Interviewer: The target is a PEBP family protein from Candidatus Berkelbacteria.

Target sequence: MKLVSSDFQNNGELPAKFTCDGEGIWPNLQWSEFPAETKSFTFYLYDPDAPSGNFIHWFLINIPKEIVEIKSDEKPTCDELSNSSGKVGWYPPCPPSGKHRYVFEIFALSVEKLNISEIKNKTDLSSYILDSAQIIGLYQRK

Starting binder: QPLLIRILMAYLKERAKERARGNLKEIAREYRAILRILERMIERVERRGKGKKARQTAHMLFDMRQMVQKELAKVEAAQ

Co-folded model of the target and the binder:
């Protein structure tokens, strides 16, 4: 499975427009080379360098199998779960200090639908995951 | 790390030792009280705050809440 962006390179700098220092929109993301038996996708963006060790910025489940792209600032068909602000949706990268890794992850799942009430974090997905990919953006506030 | 984050980290480290010594009910009560305080601080910042400094403060508070929630979950699982 592969995950790429037209807006940044893996382990490259995440442009400020995708952060709290800019417009705060999300980048373009595209995935491919996933198993034929894939029934749905889950998307997860997190900051492992946050003090909590896992600040969740965006958590999308139930992305239909025919969708293979998240267009910049355009939400795909999905169910959005809570980010670490406690609200549903996108929370822009906004590191309090230092250069942080922002890990964008896509999971190909064996089931068409997850029950929203049963999914709190990505570890709840482990039995459904057929394949996964990630891309990492780096950002340090000026 | 911001000062408040460092203070909270030190506090949670000491409470983890007390969890091993078996005072789970008291520790859970402390964590829930801290979470209530953090929720009020978040509400205040989100109501009053605009701009870069307010976003930084909110982000710090969200991290702190998640740190305490993670530790509370360990205490609750041990009960």

Designer: All structures and outcomes here are computed, with each replacement's effect inferred from a predicted interface rather than measured.

Interviewer: Binder Q66, on helix 3, hydrogen-bonds to target S52, S84 and the N54 backbone. Which way does Q66T shift affinity?

Designer: Downward; predicted affinity drops, and no reliable pose emerges. Threonine is probably too short to span those partners. The starting design remains the running best.

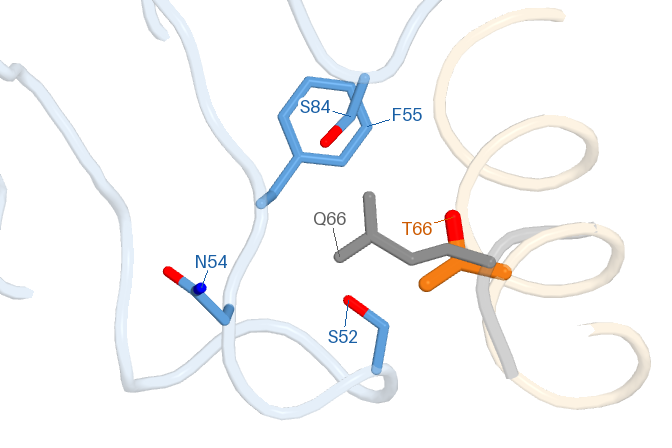
Q66T near target S52, N54, F55 and S84, with the old side chain gray, the new one orange and target residues blue. These views use one predicted model apiece and draw its polar contacts as dashes; the text goes by what most predictions agree on, which may be fewer bonds.

Interviewer: Binder R55, also on helix 3, hydrogen-bonds to the backbone of target C20. Is R55N favourable?

Designer: Neutral in the prediction, so it is not kept. Asparagine only grazes target C20, Y91 and C94, while hydrogen bonds shift further along the helix. The arginine's bond appears dispensable.

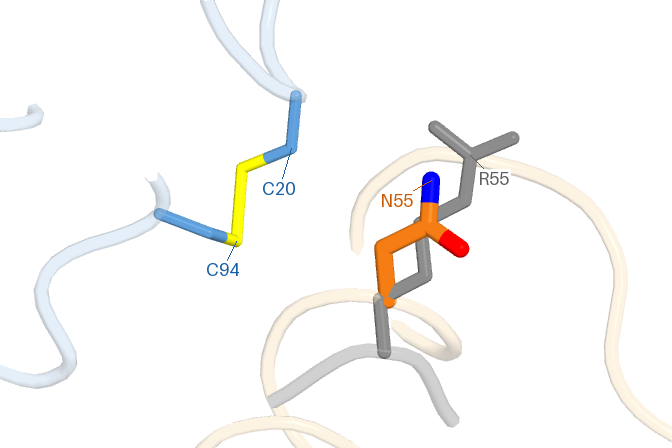
R55N beside target C20 and C94.

Interviewer: Binder H59 rests against target F55, Y91 and C94, bonding to the C94 backbone, while binder R65 bonds to the backbones of target S84 and S85. Would H59F/R65T loosen the hold?

Designer: Yes, it is predicted to loosen greatly, with no dependable pose. Phenylalanine may crowd the site, or threonine may fall short of the serines. Either could be responsible.

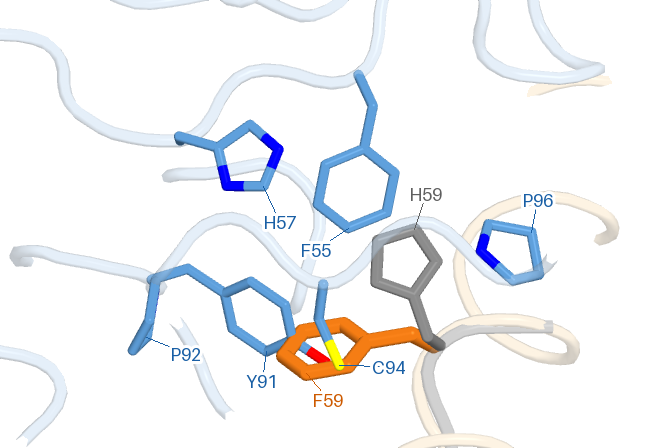
H59F, laid onto the earlier pose, near target F55, Y91 and C94.

Interviewer: Binder D63 touches target P51 and F55 and hydrogen-bonds to S52. If I introduce D63E/Q66W, also replacing that bridging glutamine, does binding go down?

Designer: No, predicted binding holds steady, and the running best stays. Glutamate keeps the aspartate's partners. Tryptophan lies against target S52, F55, I56 and S84 and still bonds to S84. Its broad surface may offset the lost hydrogen bonds, at least alongside E63.

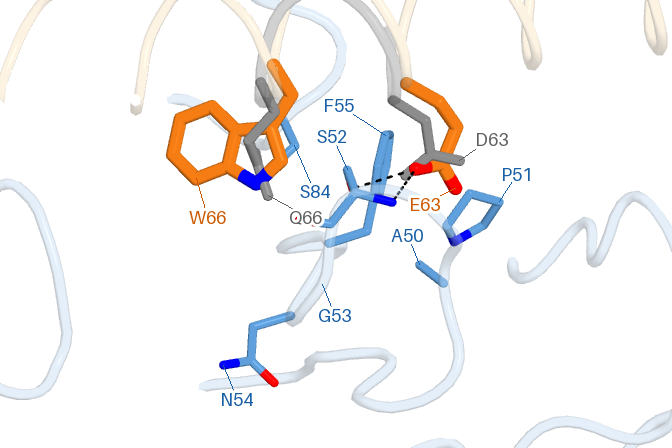
D63E/Q66W among target P51, S52, F55 and S84.

Interviewer: Binder M9, on helix 1, leans on target P51. Evaluate M9Q: better, worse or equivalent?

Designer: Equivalent as modelled, so M9 stays. Glutamine hardly reaches P51, suggesting that this contact contributes little.

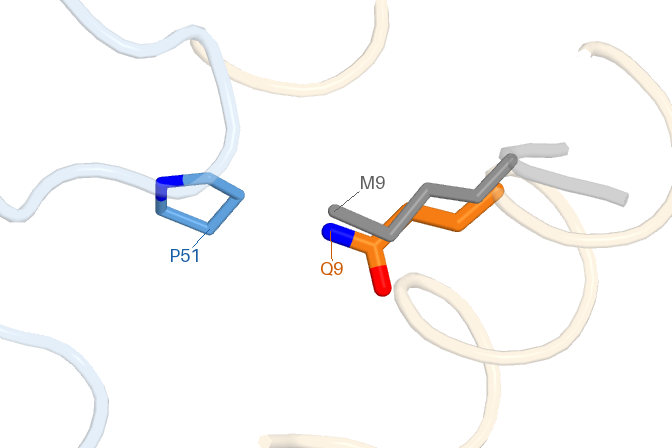
M9Q beside target P51.

Interviewer: Binder F62 sits against target F55, S85 and Y91. Where does F62N send affinity?

Designer: Steeply downward in the prediction, with no credible pose. A small polar amide is probably a poor cover for two aromatic rings.

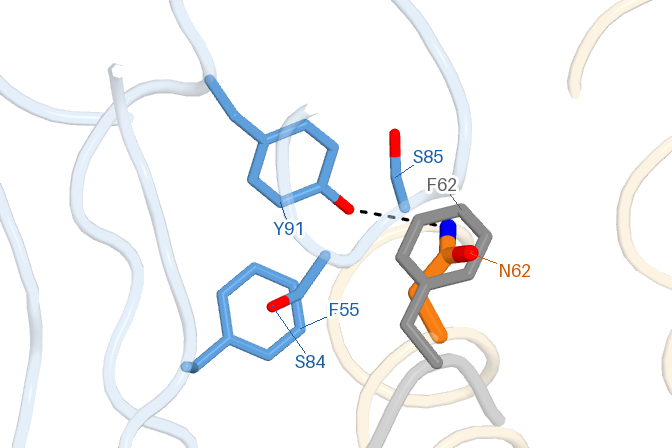
F62N near target F55, S85 and Y91.

Interviewer: Back to binder R55 and its bond to the target's C20 backbone. Is R55E a favourable change?

Designer: It is predicted to be neither favourable nor harmful, and is not kept. Glutamate just brushes target C20 and Y91. Tolerance of a charge reversal suggests that this position matters little.

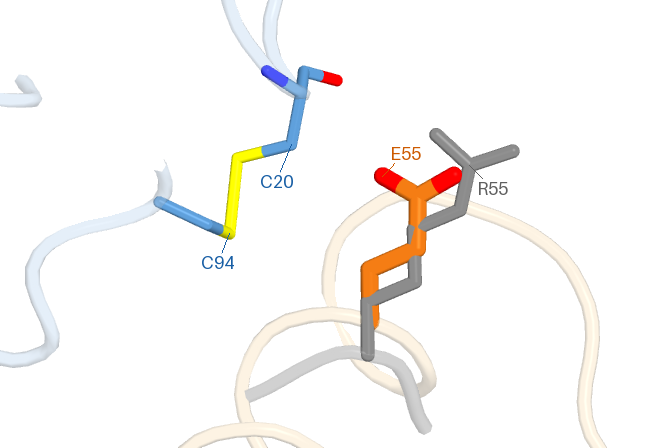
R55E beside target C20 and C94.

Interviewer: Binder E46, on helix 2, forms a salt bridge with target K87, and binder Q66 still links target S52, N54 and S84. Would E46D/Q66K weaken the grip?

Designer: Yes, the predicted grip is far weaker, and the pose is uncertain. Aspartate may be too short for the bridge, and lysine cannot accept hydrogen bonds as glutamine does. The pair leaves the blame unassigned.

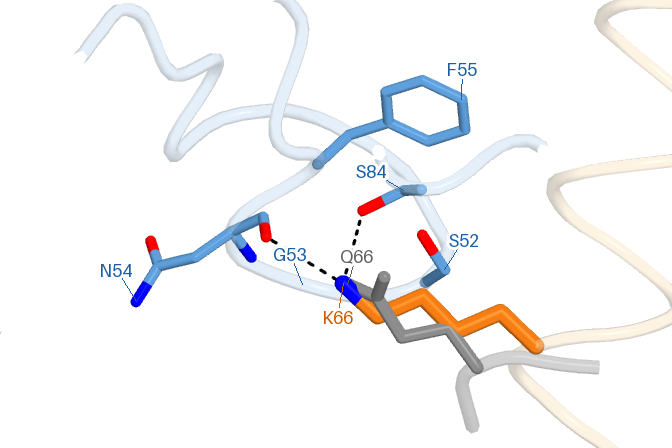
Q66K near target S52, N54 and S84.

Interviewer: If I introduce E46M alone, replacing the partner of target K87, does binding go down?

Designer: Yes, predicted binding drops sharply, leaving no trustworthy pose. Methionine has similar reach but no charge, so the salt bridge looks important.

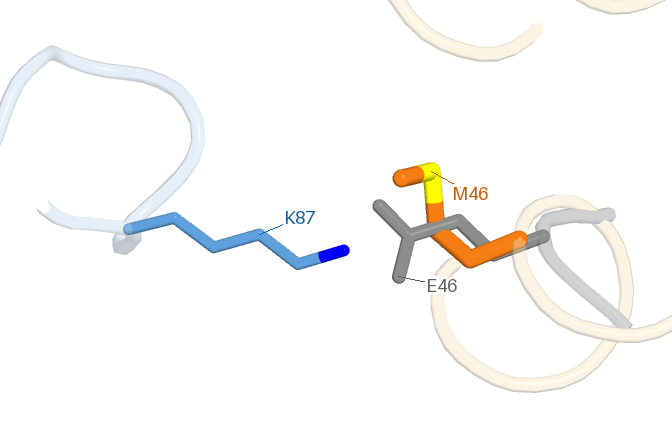
E46M, laid onto the earlier pose, beside target K87.

Interviewer: Binder D63 contacts target P51 and F55 and bonds to S52. How does D63F compare?

Designer: A better binder by prediction, and the new running best. Phenylalanine gives up the hydrogen bond but nestles among target A50, P51, F55, P96 and H100. This largely nonpolar pocket probably prefers a ring to a charge that must shed water.

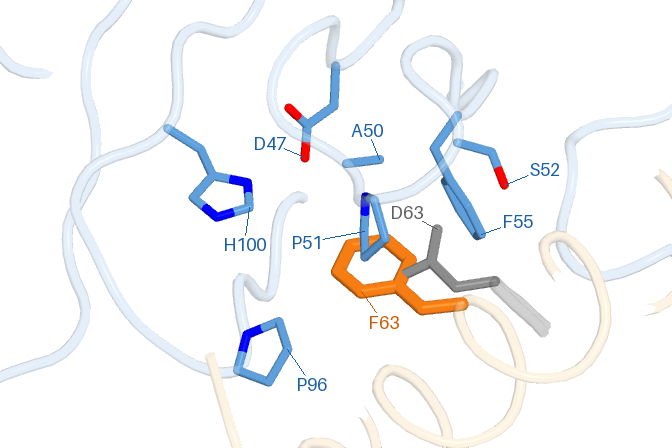
D63F among target A50, P51, F55, P96 and H100.

Interviewer: Binder A58 only skims target Y91, and F63 now occupies that pocket. Predict the direction for A58Y/F63I.

Designer: Far downward for predicted affinity, without a reliable pose. Tyrosine may not fit where alanine sits, and branched isoleucine may fill the pocket poorly. I cannot separate the two.

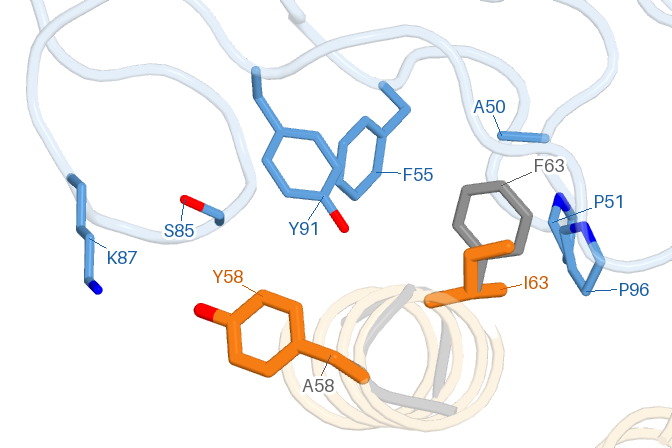
A58Y/F63I, laid onto the earlier pose, near target P51, F55, Y91 and P96.

Interviewer: Is F63Y favourable, adding a hydroxyl to the ring in that same pocket?

Designer: No, it is predicted to be unfavourable, so F63 stays. Tyrosine retains target A50, P51, F55 and P96 but loses H100. The hydroxyl may be awkward to bury, shifting the ring.

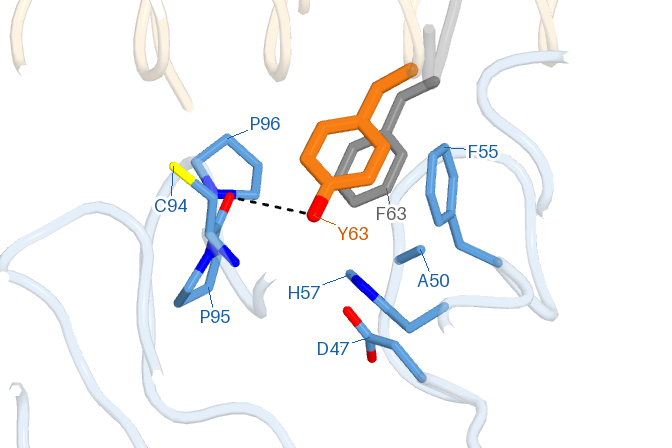
F63Y near target A50, F55 and P96.

Interviewer: Binder H59 touches target F55, Y91 and C94, with its bond to the C94 backbone. Would H59Q loosen the hold?

Designer: No, the modelled hold tightens, and Q59 joins F63 in the running best. Glutamine keeps F55 and C94 but loses Y91 and the hydrogen bond. The contacts do not explain the gain, though a flexible side chain may fit more easily than a ring.

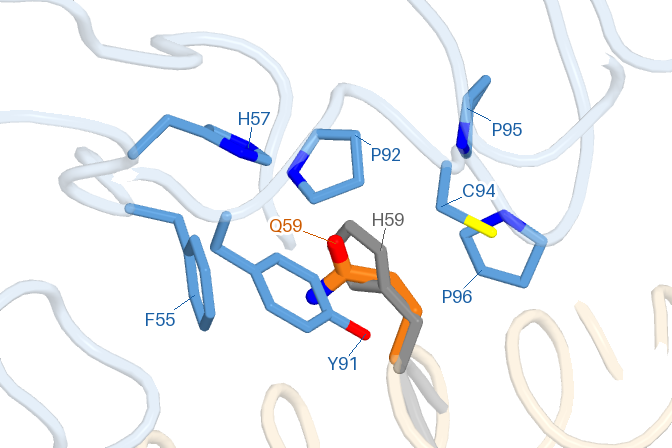
H59Q near target F55, Y91 and C94.

Interviewer: Binder Q56 touches target R141, and binder F62 covers target F55, S85 and Y91. With Q56Y/F62L, does binding go down?

Designer: No, predicted binding goes up, and both replacements enter the running best. Tyrosine spreads over target C20, C94, P95, P96 and R141 and hydrogen-bonds to D21. Leucine keeps the phenylalanine's partners, and binder Q59 and M60 now reach target P96. The tyrosine's wider footprint is a plausible cause, but neither replacement is assessed alone.

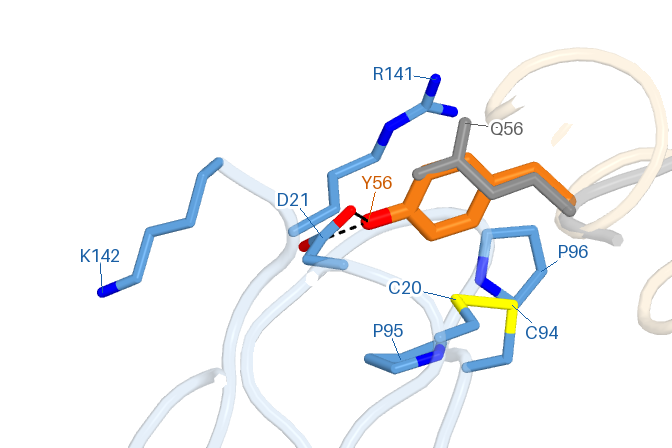
Q56Y among target C20, D21, C94, P95, P96 and R141.

Interviewer: Binder Q59 now meets target F55, C94 and P96, while F63 fills its pocket. Is Q59T/F63L better, worse or equivalent?

Designer: A worse binder in the prediction, so the running best stands. Threonine gains a hydrogen bond to target Y91 but loses F55 and P96, while leucine loses A50 and H100. Both are smaller, and either may leave a gap.

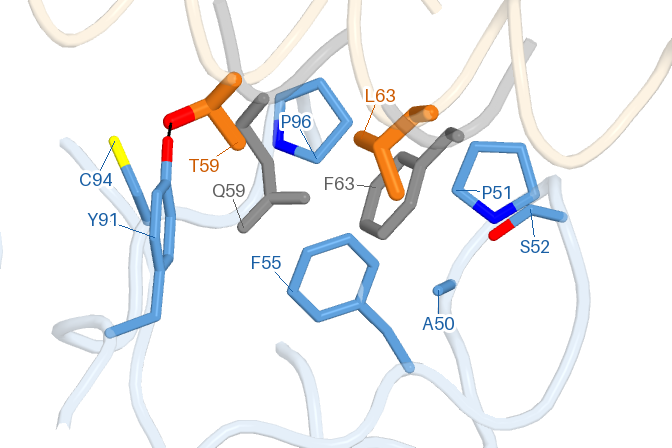
Q59T/F63L near target A50, P51, F55, Y91, C94 and P96.

Interviewer: Binder A58 lies at the edge of target Y91, and Q59 has those same three partners. Which way does A58K/Q59G move affinity?

Designer: Strongly downward as computed, with no dependable pose. Glycine removes the side chain and can destabilize a helix, while lysine adds bulk and charge. Either could explain the drop.

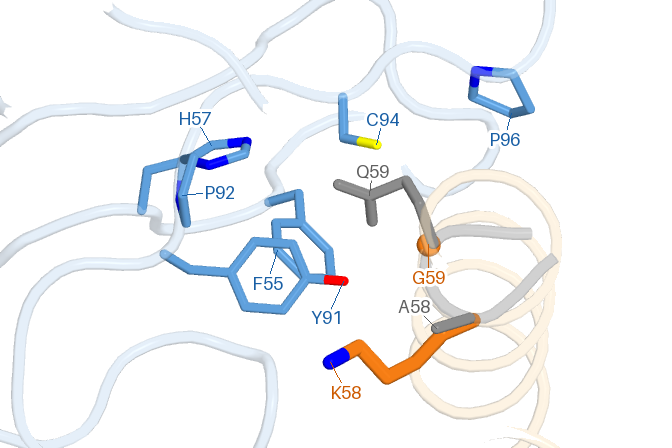
A58K/Q59G, laid onto the earlier pose, near target F55, Y91, C94 and P96.

Interviewer: Which candidate comes out best overall?

Designer: The one carrying Q56Y/H59Q/F62L/D63F. It has a confidently modelled interface and is predicted to bind far better than the start.

Final binder: QPLLIRILMAYLKERAKERARGNLKEIAREYRAILRILERMIERVERRGKGKKARYTAQMLLFMRQMVQKELAKVEAAQ

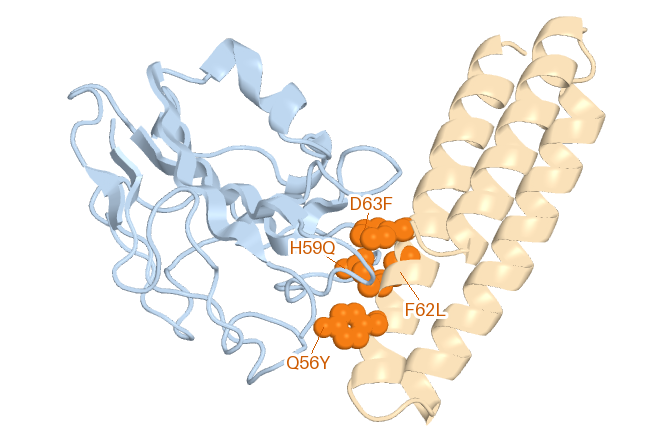
The final complex, with the target pale blue, the binder pale orange and side chains that differ from the start as orange spheres.

Interviewer: What does this target want from a binder?

Designer: The predictions favour nonpolar packing from helix 3, supported by polar contacts. They favour phenylalanine at binder position 63, in the pocket around target P51, F55 and P96, and a sizeable hydrophobic residue at 62, against target F55 and Y91. Glutamine suits 59, and tyrosine at 56, which arrives together with L62, covers target P95 and P96 while bonding to D21.

They also favour keeping binder E46 opposite target K87, and a side chain at 66 that reaches target S52 and S84, as glutamine does, or tryptophan alongside E63. Binder positions 9 and 55 look tolerant.

They argue against losing the charge at 46, asparagine at 62, threonine at 66 and an added hydroxyl on F63. Larger residues at 58, smaller ones at 59, aliphatic ones at 63 and threonine at 65 also look risky, but that evidence comes only from paired replacements.